The target is a SPOR domain-containing protein from Desulfovibrio.

Target sequence: ASNARNAATPSAAQNQGQAPGATATQEQLYDYVFQAAAFKGEDDANRLRKRLEGRGLRTRLQKSGKVQLVMINLRGTERDADNLREELKRMKLGAPIQTSKKAVPGKSRKTAR

Starting binder sequence: SEFERLVREFERTYKRLKKAARRGSSDIEKIYMKFFDIVSKLKKLMKKDPSLRKEFDKRDEDIRKFYYSLMLGEDQ

The two are predicted to dock like this:
Amino acid sequence: ASNARNAATPSAAQNQGQAPGATATQEQLYDYVFQAAAFKGEDDANRLRKRLEGRGLRTRLQKSGKVQLVMINLRGTERDADNLREELKRMKLGAPIQTSKKAVPGKSRKTAR
Amino acid sequence: SEFERLVREFERTYKRLKKAARRGSSDIEKIYMKFFDIVSKLKKLMKKDPSLRKEFDKRDEDIRKFYYSLMLGEDQ
Repeated sequence: ASNARNAATPSAAQNQGQAPGATATQEQLYDYVFQAAAFKGEDDANRLRKRLEGRGLRTRLQKSGKVQLVMINLRGTERDADNLREELKRMKLGAPIQTSKKAVPGKSRKTAR
Repeated sequence: SEFERLVREFERTYKRLKKAARRGSSDIEKIYMKFFDIVSKLKKLMKKDPSLRKEFDKRDEDIRKFYYSLMLGEDQ
């Protein structure tokens, strides 16, 4: 018989510690600036901005001579920044370039509930 | 070959972009204008010779994704 296998029990997700009032996560907040894309024309840049803002992201155009840079402003944790990078990958954009990361003094919490 | 030279130049310029963007360099415009020129030339070569696109698609994932991101305004 070839079926005598000791399988390790997979870790089951346990929800028993889940309380109705979720505890606030204490993570450092940063103000990030990302350069998400560049275009020659303002119309194409604004088309991307509309897509990004439709997903809840704060954007602006930054003109650098003849080039329109689509910038994303994010206030969030490092996890939020990683989630943004993954979302941009799913949109078929290249990896964004982080141009700034500044800690937010005295602001280190997400909404508790 | 011209294809290999352009890909090598693209990869070199990508490294320069990452350094310049971290510093907030005023060179960003020049770097992107160079990218638009390289992409235009690579697109023409790959349109004439589909085997070059297959070769390009074997490149590093970061390079491929960045190339295609530069074409977002051109593929509408």

All structures and outcomes here are computed with a structural model, so they are plausible but have not been measured.

What does E29Q+F36I do to the starting binder? Its Glu29 lies against target Ser64 and Gly65 and hydrogen-bonds to the Lys66 backbone, while its Phe36 rests on target Phe39 and Lys40.

Result: The pair is predicted to be severely damaging, and the model cannot place the binder reliably. Losing the charge, the aromatic ring or both may be responsible.

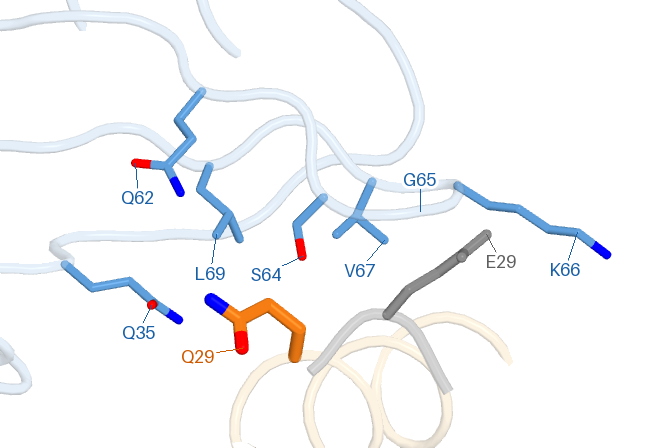
E29Q near target Ser64, Gly65 and Lys66, with the old side chain gray, the new one orange and target residues blue. Throughout, dashed lines are the polar contacts of just the one model drawn; only those that persist from model to model count as bonds in the text.

What about R59E+K65G? Binder Arg59, in a loop, has no lasting target contact, and Lys65, in helix 4, grazes target Lys89 and Gly94.

Result: This candidate ranks higher and becomes the current lead. Glu59 makes no stable contact, Gly65 brushes target Lys92, Leu93 and Gly94, and binder Lys18 now reaches target Ile97. Shedding bulk and positive charge may ease the approach to this lysine-bearing surface.

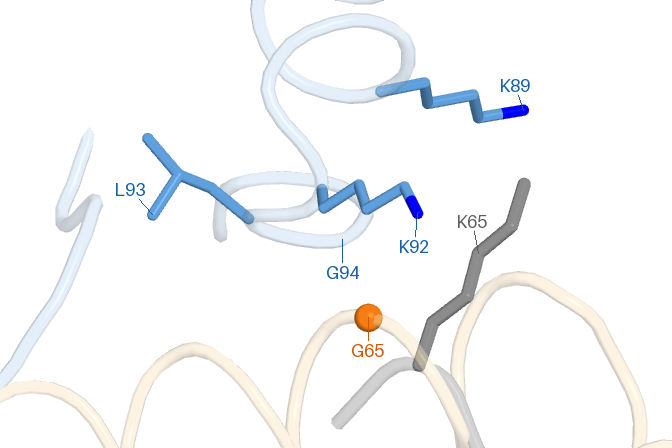
K65G with target Lys89, Lys92, Leu93 and Gly94.

How does Y32K+F36Y fare? Binder Tyr32 hydrogen-bonds to target Gln35 and covers Ala38, Val67 and Leu69. Binder Phe36 meets target Phe39 and Lys40.

Result: Binding is predicted to weaken sharply, with no dependable binding position. Putting a charge and a hydroxyl against largely nonpolar surface is a likely cause.

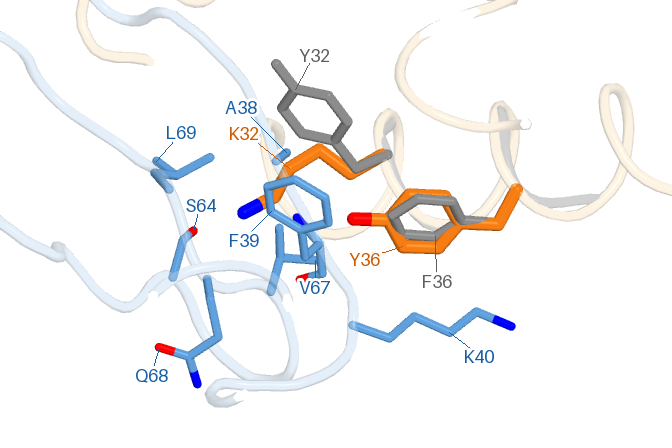
Y32K+F36Y with target Ala38, Phe39, Lys40, Val67 and Leu69.

What follows from T13N+F35L+Q76N? None of binder Thr13, Phe35 and Gln76 consistently touches the target.

Result: The combination is computed to be favorable and is carried forward. The new residues also stay clear of the target, and binder Ile28 loosens from target Leu69. The contacts do not explain the gain.

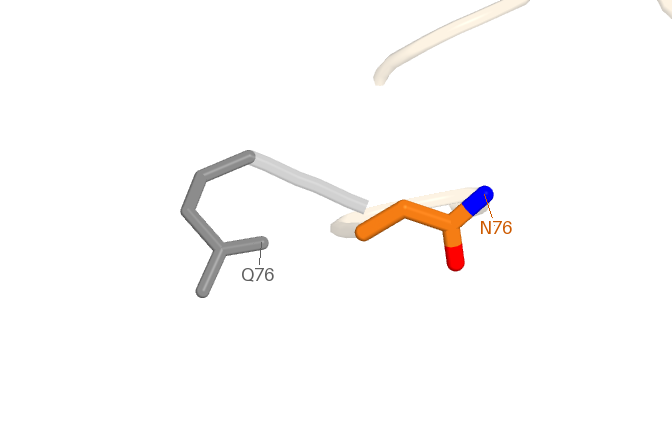
Q76N, with no target residue close enough to draw.

Next, what of L17K+A21E in helix 1? Binder Leu17 leans on target Ile97, and Ala21 lightly touches Gln35, Ile97 and Thr99.

Result: The candidate ranks far lower, and its placement is uncertain. Charged groups probably make poor partners for the hydrocarbon side chain of Ile97.

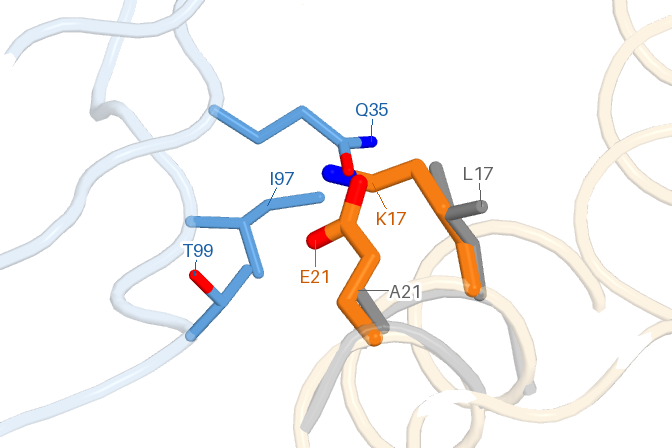
L17K+A21E with target Gln35, Ile97 and Thr99.

What does R22L+G73Q bring? Binder Arg22 skims target Gln98 and Thr99, and Gly73 skims target Phe39 and Asp44.

Result: It is predicted to weaken binding. Leu22 settles on target Thr99, while Gln73 meets target Ala37, Ala38 and Phe39 and hydrogen-bonds to the Ala38 backbone. But binder Phe36 and Leu72 both lose Phe39, suggesting that the new contacts displace more useful ones.

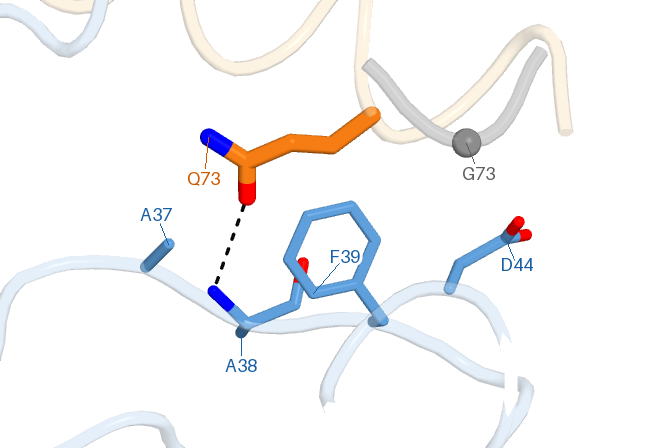
G73Q with target Ala37, Ala38, Phe39 and Asp44.

And E9Q+Y68S? Neither Glu9 nor Tyr68 of the binder holds a lasting contact with the target.

Result: The pair is predicted to be advantageous, making this the current lead. Gln9 stays off the interface, but Ser68 hydrogen-bonds to the backbone of target Lys92. That bond may explain the gain, though neither replacement is tried alone.

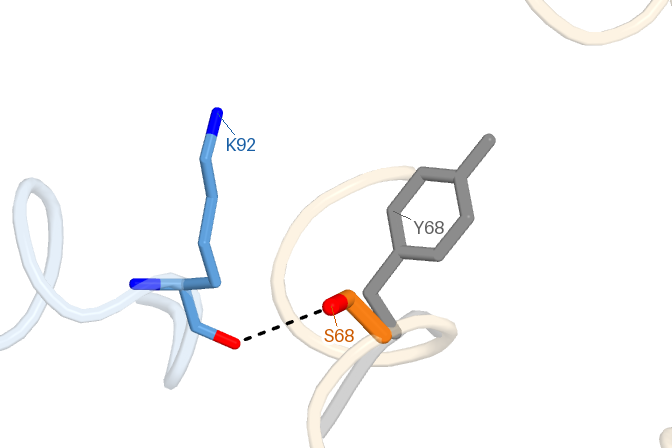
Y68S beside target Lys92.

How does helix 4 respond to L72M+G73H? Binder Leu72 spans target Phe39 and Leu93, and Gly73 sits just within reach of Phe39 and Asp44.

Result: This is computed to be unfavorable. Met72 keeps only Leu93, and His73 takes over the contact with Phe39. One leucine bridging both hydrophobic residues seems the better fit.

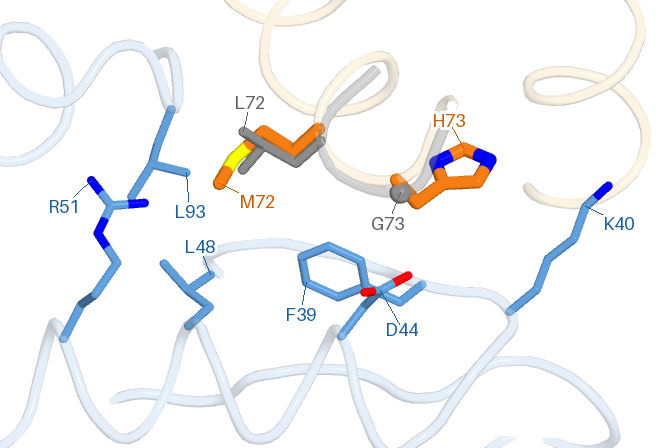
L72M+G73H with target Phe39, Asp44 and Leu93.

What happens with E29D+D62Y+L72F? Binder Glu29 lines the target loop from Ser64 to Lys66, bonding to the Lys66 backbone. Binder Asp62 grazes target Lys89 and Ala95, and Leu72 contacts Phe39 and Leu93.

Result: A large loss of binding is predicted. Asp29 touches target Ser64, Gly65 and Val67 but loses the hydrogen bond, perhaps because it is too short. Tyr62 finds no stable partner, and Phe72 adds target Leu48 and Arg51 to that position's contacts. Any of these replacements could contribute to the drop.

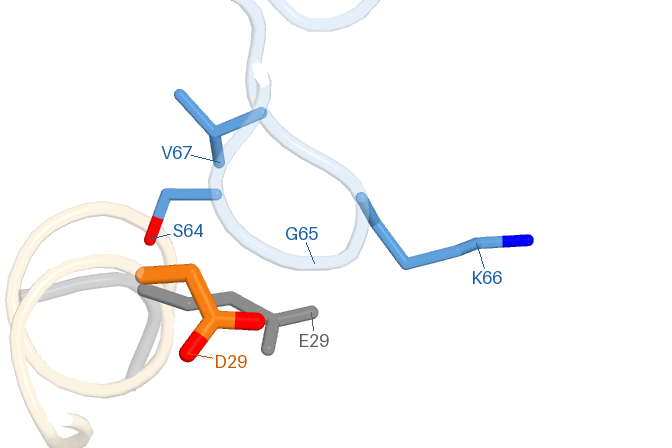
E29D with target Ser64, Gly65, Lys66 and Val67.

Where does F36Y+G65D land? In the current lead, Phe36 nestles against target Ala38, Phe39 and Lys40, and Gly65 brushes target Lys92, Leu93 and Gly94.

Result: It ranks far lower. Tyr36 hydrogen-bonds to the Ala38 backbone and keeps Lys40 but loses Phe39. Asp65 presses on Gly94, and binder Leu72 loses Leu93. The added polar bond apparently cannot repay the lost hydrophobic contact.

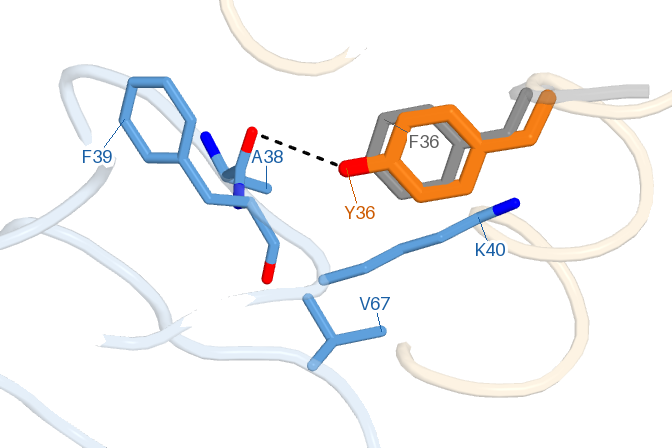
F36Y with target Ala38, Phe39 and Lys40.

What is the effect of Y32M+F36Q? Binder Tyr32 bonds to target Gln35 and covers Ala38, Val67 and Leu69, while Phe36 covers target Ala38 through Lys40.

Result: The effect is predicted to be very damaging, and no trustworthy complex emerges. Flexible chains probably cannot reproduce the broad surfaces of the two rings.

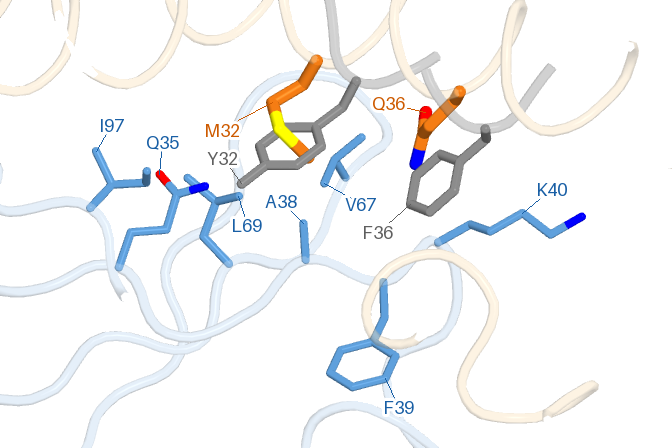
Y32M+F36Q with target Gln35, Ala38, Phe39, Lys40, Val67 and Leu69.

What about K18M+S69Y? Binder Lys18 lies along target Ile97, and Ser69 sits against target Leu93.

Result: The pair is computed to be strongly unfavorable. Met18 keeps Ile97, whereas Tyr69 leaves Leu93 for target Ala36 and Ala37, bonding to the Ala37 backbone. The ring may be too large for the serine's place.

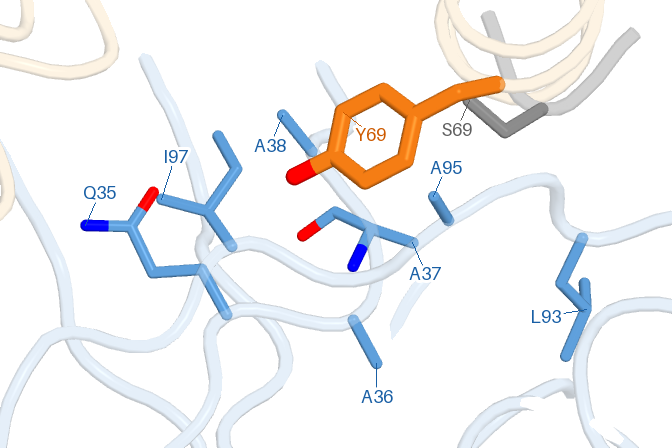
S69Y with target Ala36, Ala37 and Leu93.

How does R22I+F36G compare? Binder Arg22 only skims target Gln98 and Thr99, while Phe36 lies on Ala38, Phe39 and Lys40.

Result: It ranks much lower, with no reliable docking position. Glycine is the likelier culprit, since it removes the ring and tends to destabilize a helix.

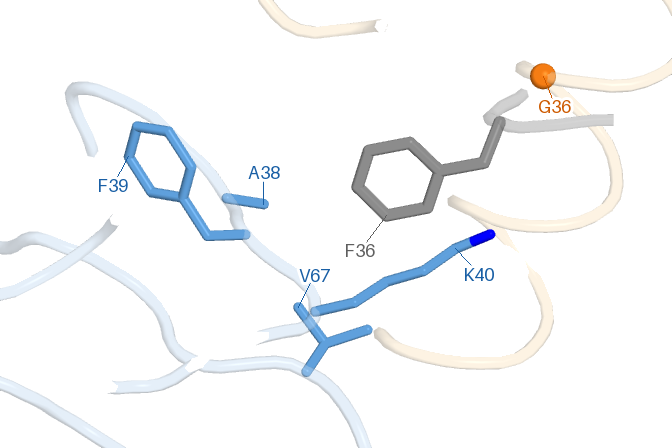
F36G with target Ala38, Phe39 and Lys40.

What comes of A21L+I28V? Binder Ala21 now sits against target Ile97, and Ile28 lightly touches Gln35, Ser64 and Leu69.

Result: Binding is predicted to weaken greatly. Leu21 reaches target Gln35, Ile97 and Thr99, Val28 grazes only Ser64 and Leu69, and binder Leu72 loses target Leu93. Bulk at position 21 may shift the whole binder.

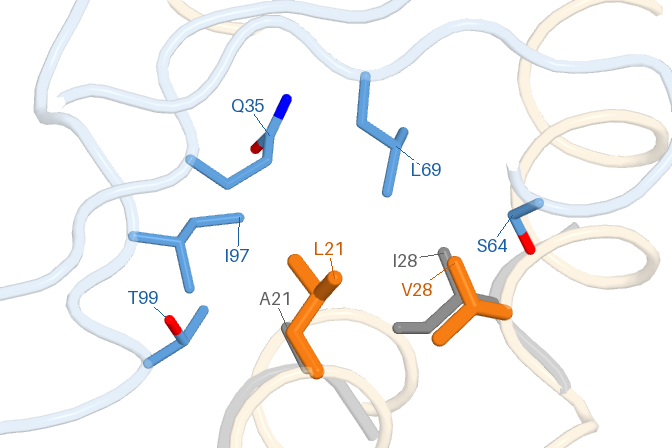
A21L+I28V with target Gln35, Ser64, Leu69, Ile97 and Thr99.

What does G65S+S69E change? Binder Gly65 brushes the target loop from Lys92 to Gly94, and Ser69 contacts Leu93.

Result: These replacements are predicted to be highly damaging. Ser65 grazes only Gly94. Glu69 meets target Ala37 and bonds to the Gly94 backbone, but neither it nor binder Leu72 retains Leu93. Larger side chains may hold helix 4 off this loop.

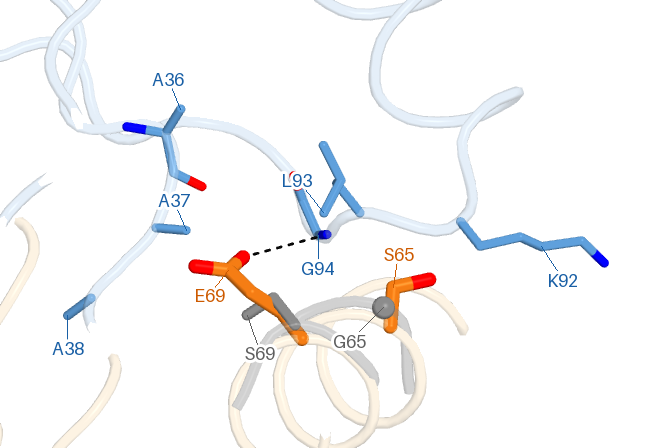
G65S+S69E with target Ala37, Lys92, Leu93 and Gly94.

And K18M+G73M? Binder Lys18 rests on target Ile97, and Gly73 is in light contact with Phe39 and Asp44.

Result: The candidate falls far below the current lead. Met18 keeps Ile97, and binder Glu29 gains target Val67. Met73 occupies target Ala37 through Phe39, while binder Phe36 loses Ala38 and Phe39 and Leu72 loses Phe39. As with glutamine, a side chain at 73 appears to crowd out its neighbors.

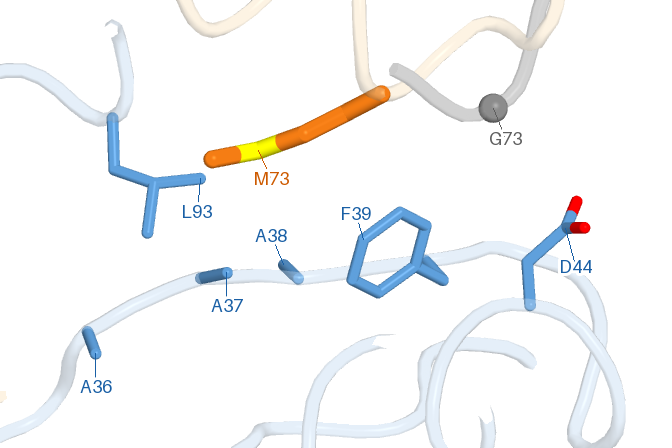
G73M with target Ala37, Ala38, Phe39 and Asp44.

What does K18Y+A21H do? Binder Lys18 and Ala21 both lie against target Ile97.

Result: It is computed to be very unfavorable. Both rings touch Ile97, His21 adds target Gln35 and Thr99, and binder Glu61 forms a salt bridge with target Lys89. Those gains do not explain the drop, though crowding at 21 would fit the leucine candidate too.

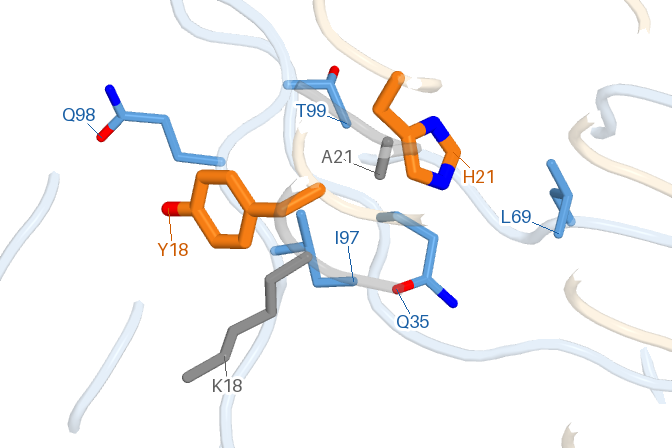
K18Y+A21H with target Gln35, Ile97 and Thr99.

How does Y32T+L72I+G73M fare? Binder Tyr32 engages target Gln35, Ala38, Val67 and Leu69, Leu72 bridges Phe39 and Leu93, and Gly73 skims Phe39 and Asp44.

Result: Much weaker binding is predicted. Thr32 keeps only Val67, Ile72 trades Phe39 for target Lys92, and Met73 covers target Ala37 through Phe39. Binder Met33 gains target Lys40 and Glu61 pairs with target Lys89, but these seem too little to offset the tyrosine's lost hydrogen bond and coverage.

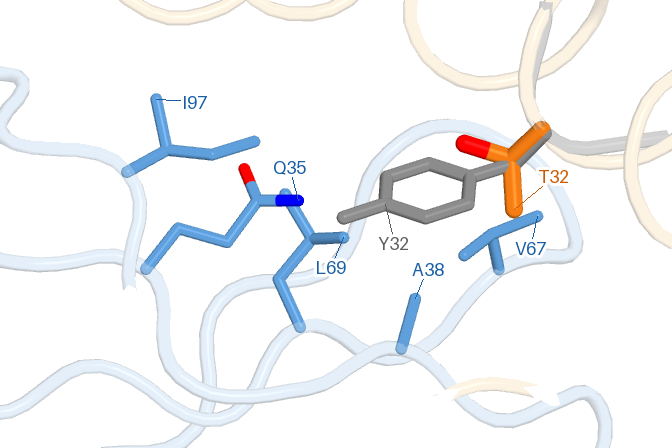
Y32T with target Gln35, Ala38, Val67 and Leu69.

The best design overall carries R59E+K65G, T13N+F35L+Q76N and E9Q+Y68S. It ranks far higher than the start, and its interface is modelled with confidence.

Final binder sequence: SEFERLVRQFERNYKRLKKAARRGSSDIEKIYMKLFDIVSKLKKLMKKDPSLRKEFDKEDEDIRGFYSSLMLGEDN

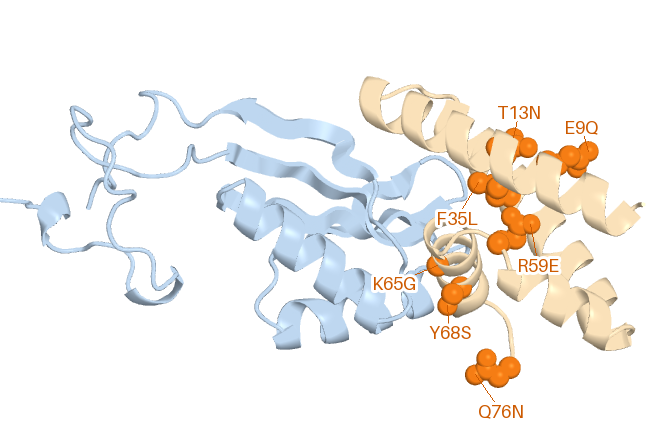
The final complex, with the target pale blue, the binder pale orange and side chains that differ from the start as orange spheres.

What, then, does this target want? Because replacements always come in groups, each preference is an inference. On binder helix 2, the predictions favor Tyr32, which bonds to target Gln35 and covers Ala38, Val67 and Leu69, and Phe36, whose nonpolar ring meets Ala38, Phe39 and Lys40. Glu29 has the reach to bond to the target's Lys66 backbone, and Met33, never varied, adds contact with Val67.

On helix 1, they favor Leu17, the long chain of Lys18 and a small Ala21 around target Ile97. On helix 4, they favor Leu72 bridging target Phe39 and Leu93, Ser68 bonding to the Lys92 backbone, a small Ser69 against Leu93, and glycine at 65 and 73.

The predictions argue against charges at binder positions 17 and 21, against replacing either aromatic residue at 32 and 36, and against added bulk at 21, 65, 69 or 73. New contacts seem a poor trade whenever they cost the existing hold on target Phe39 or Leu93.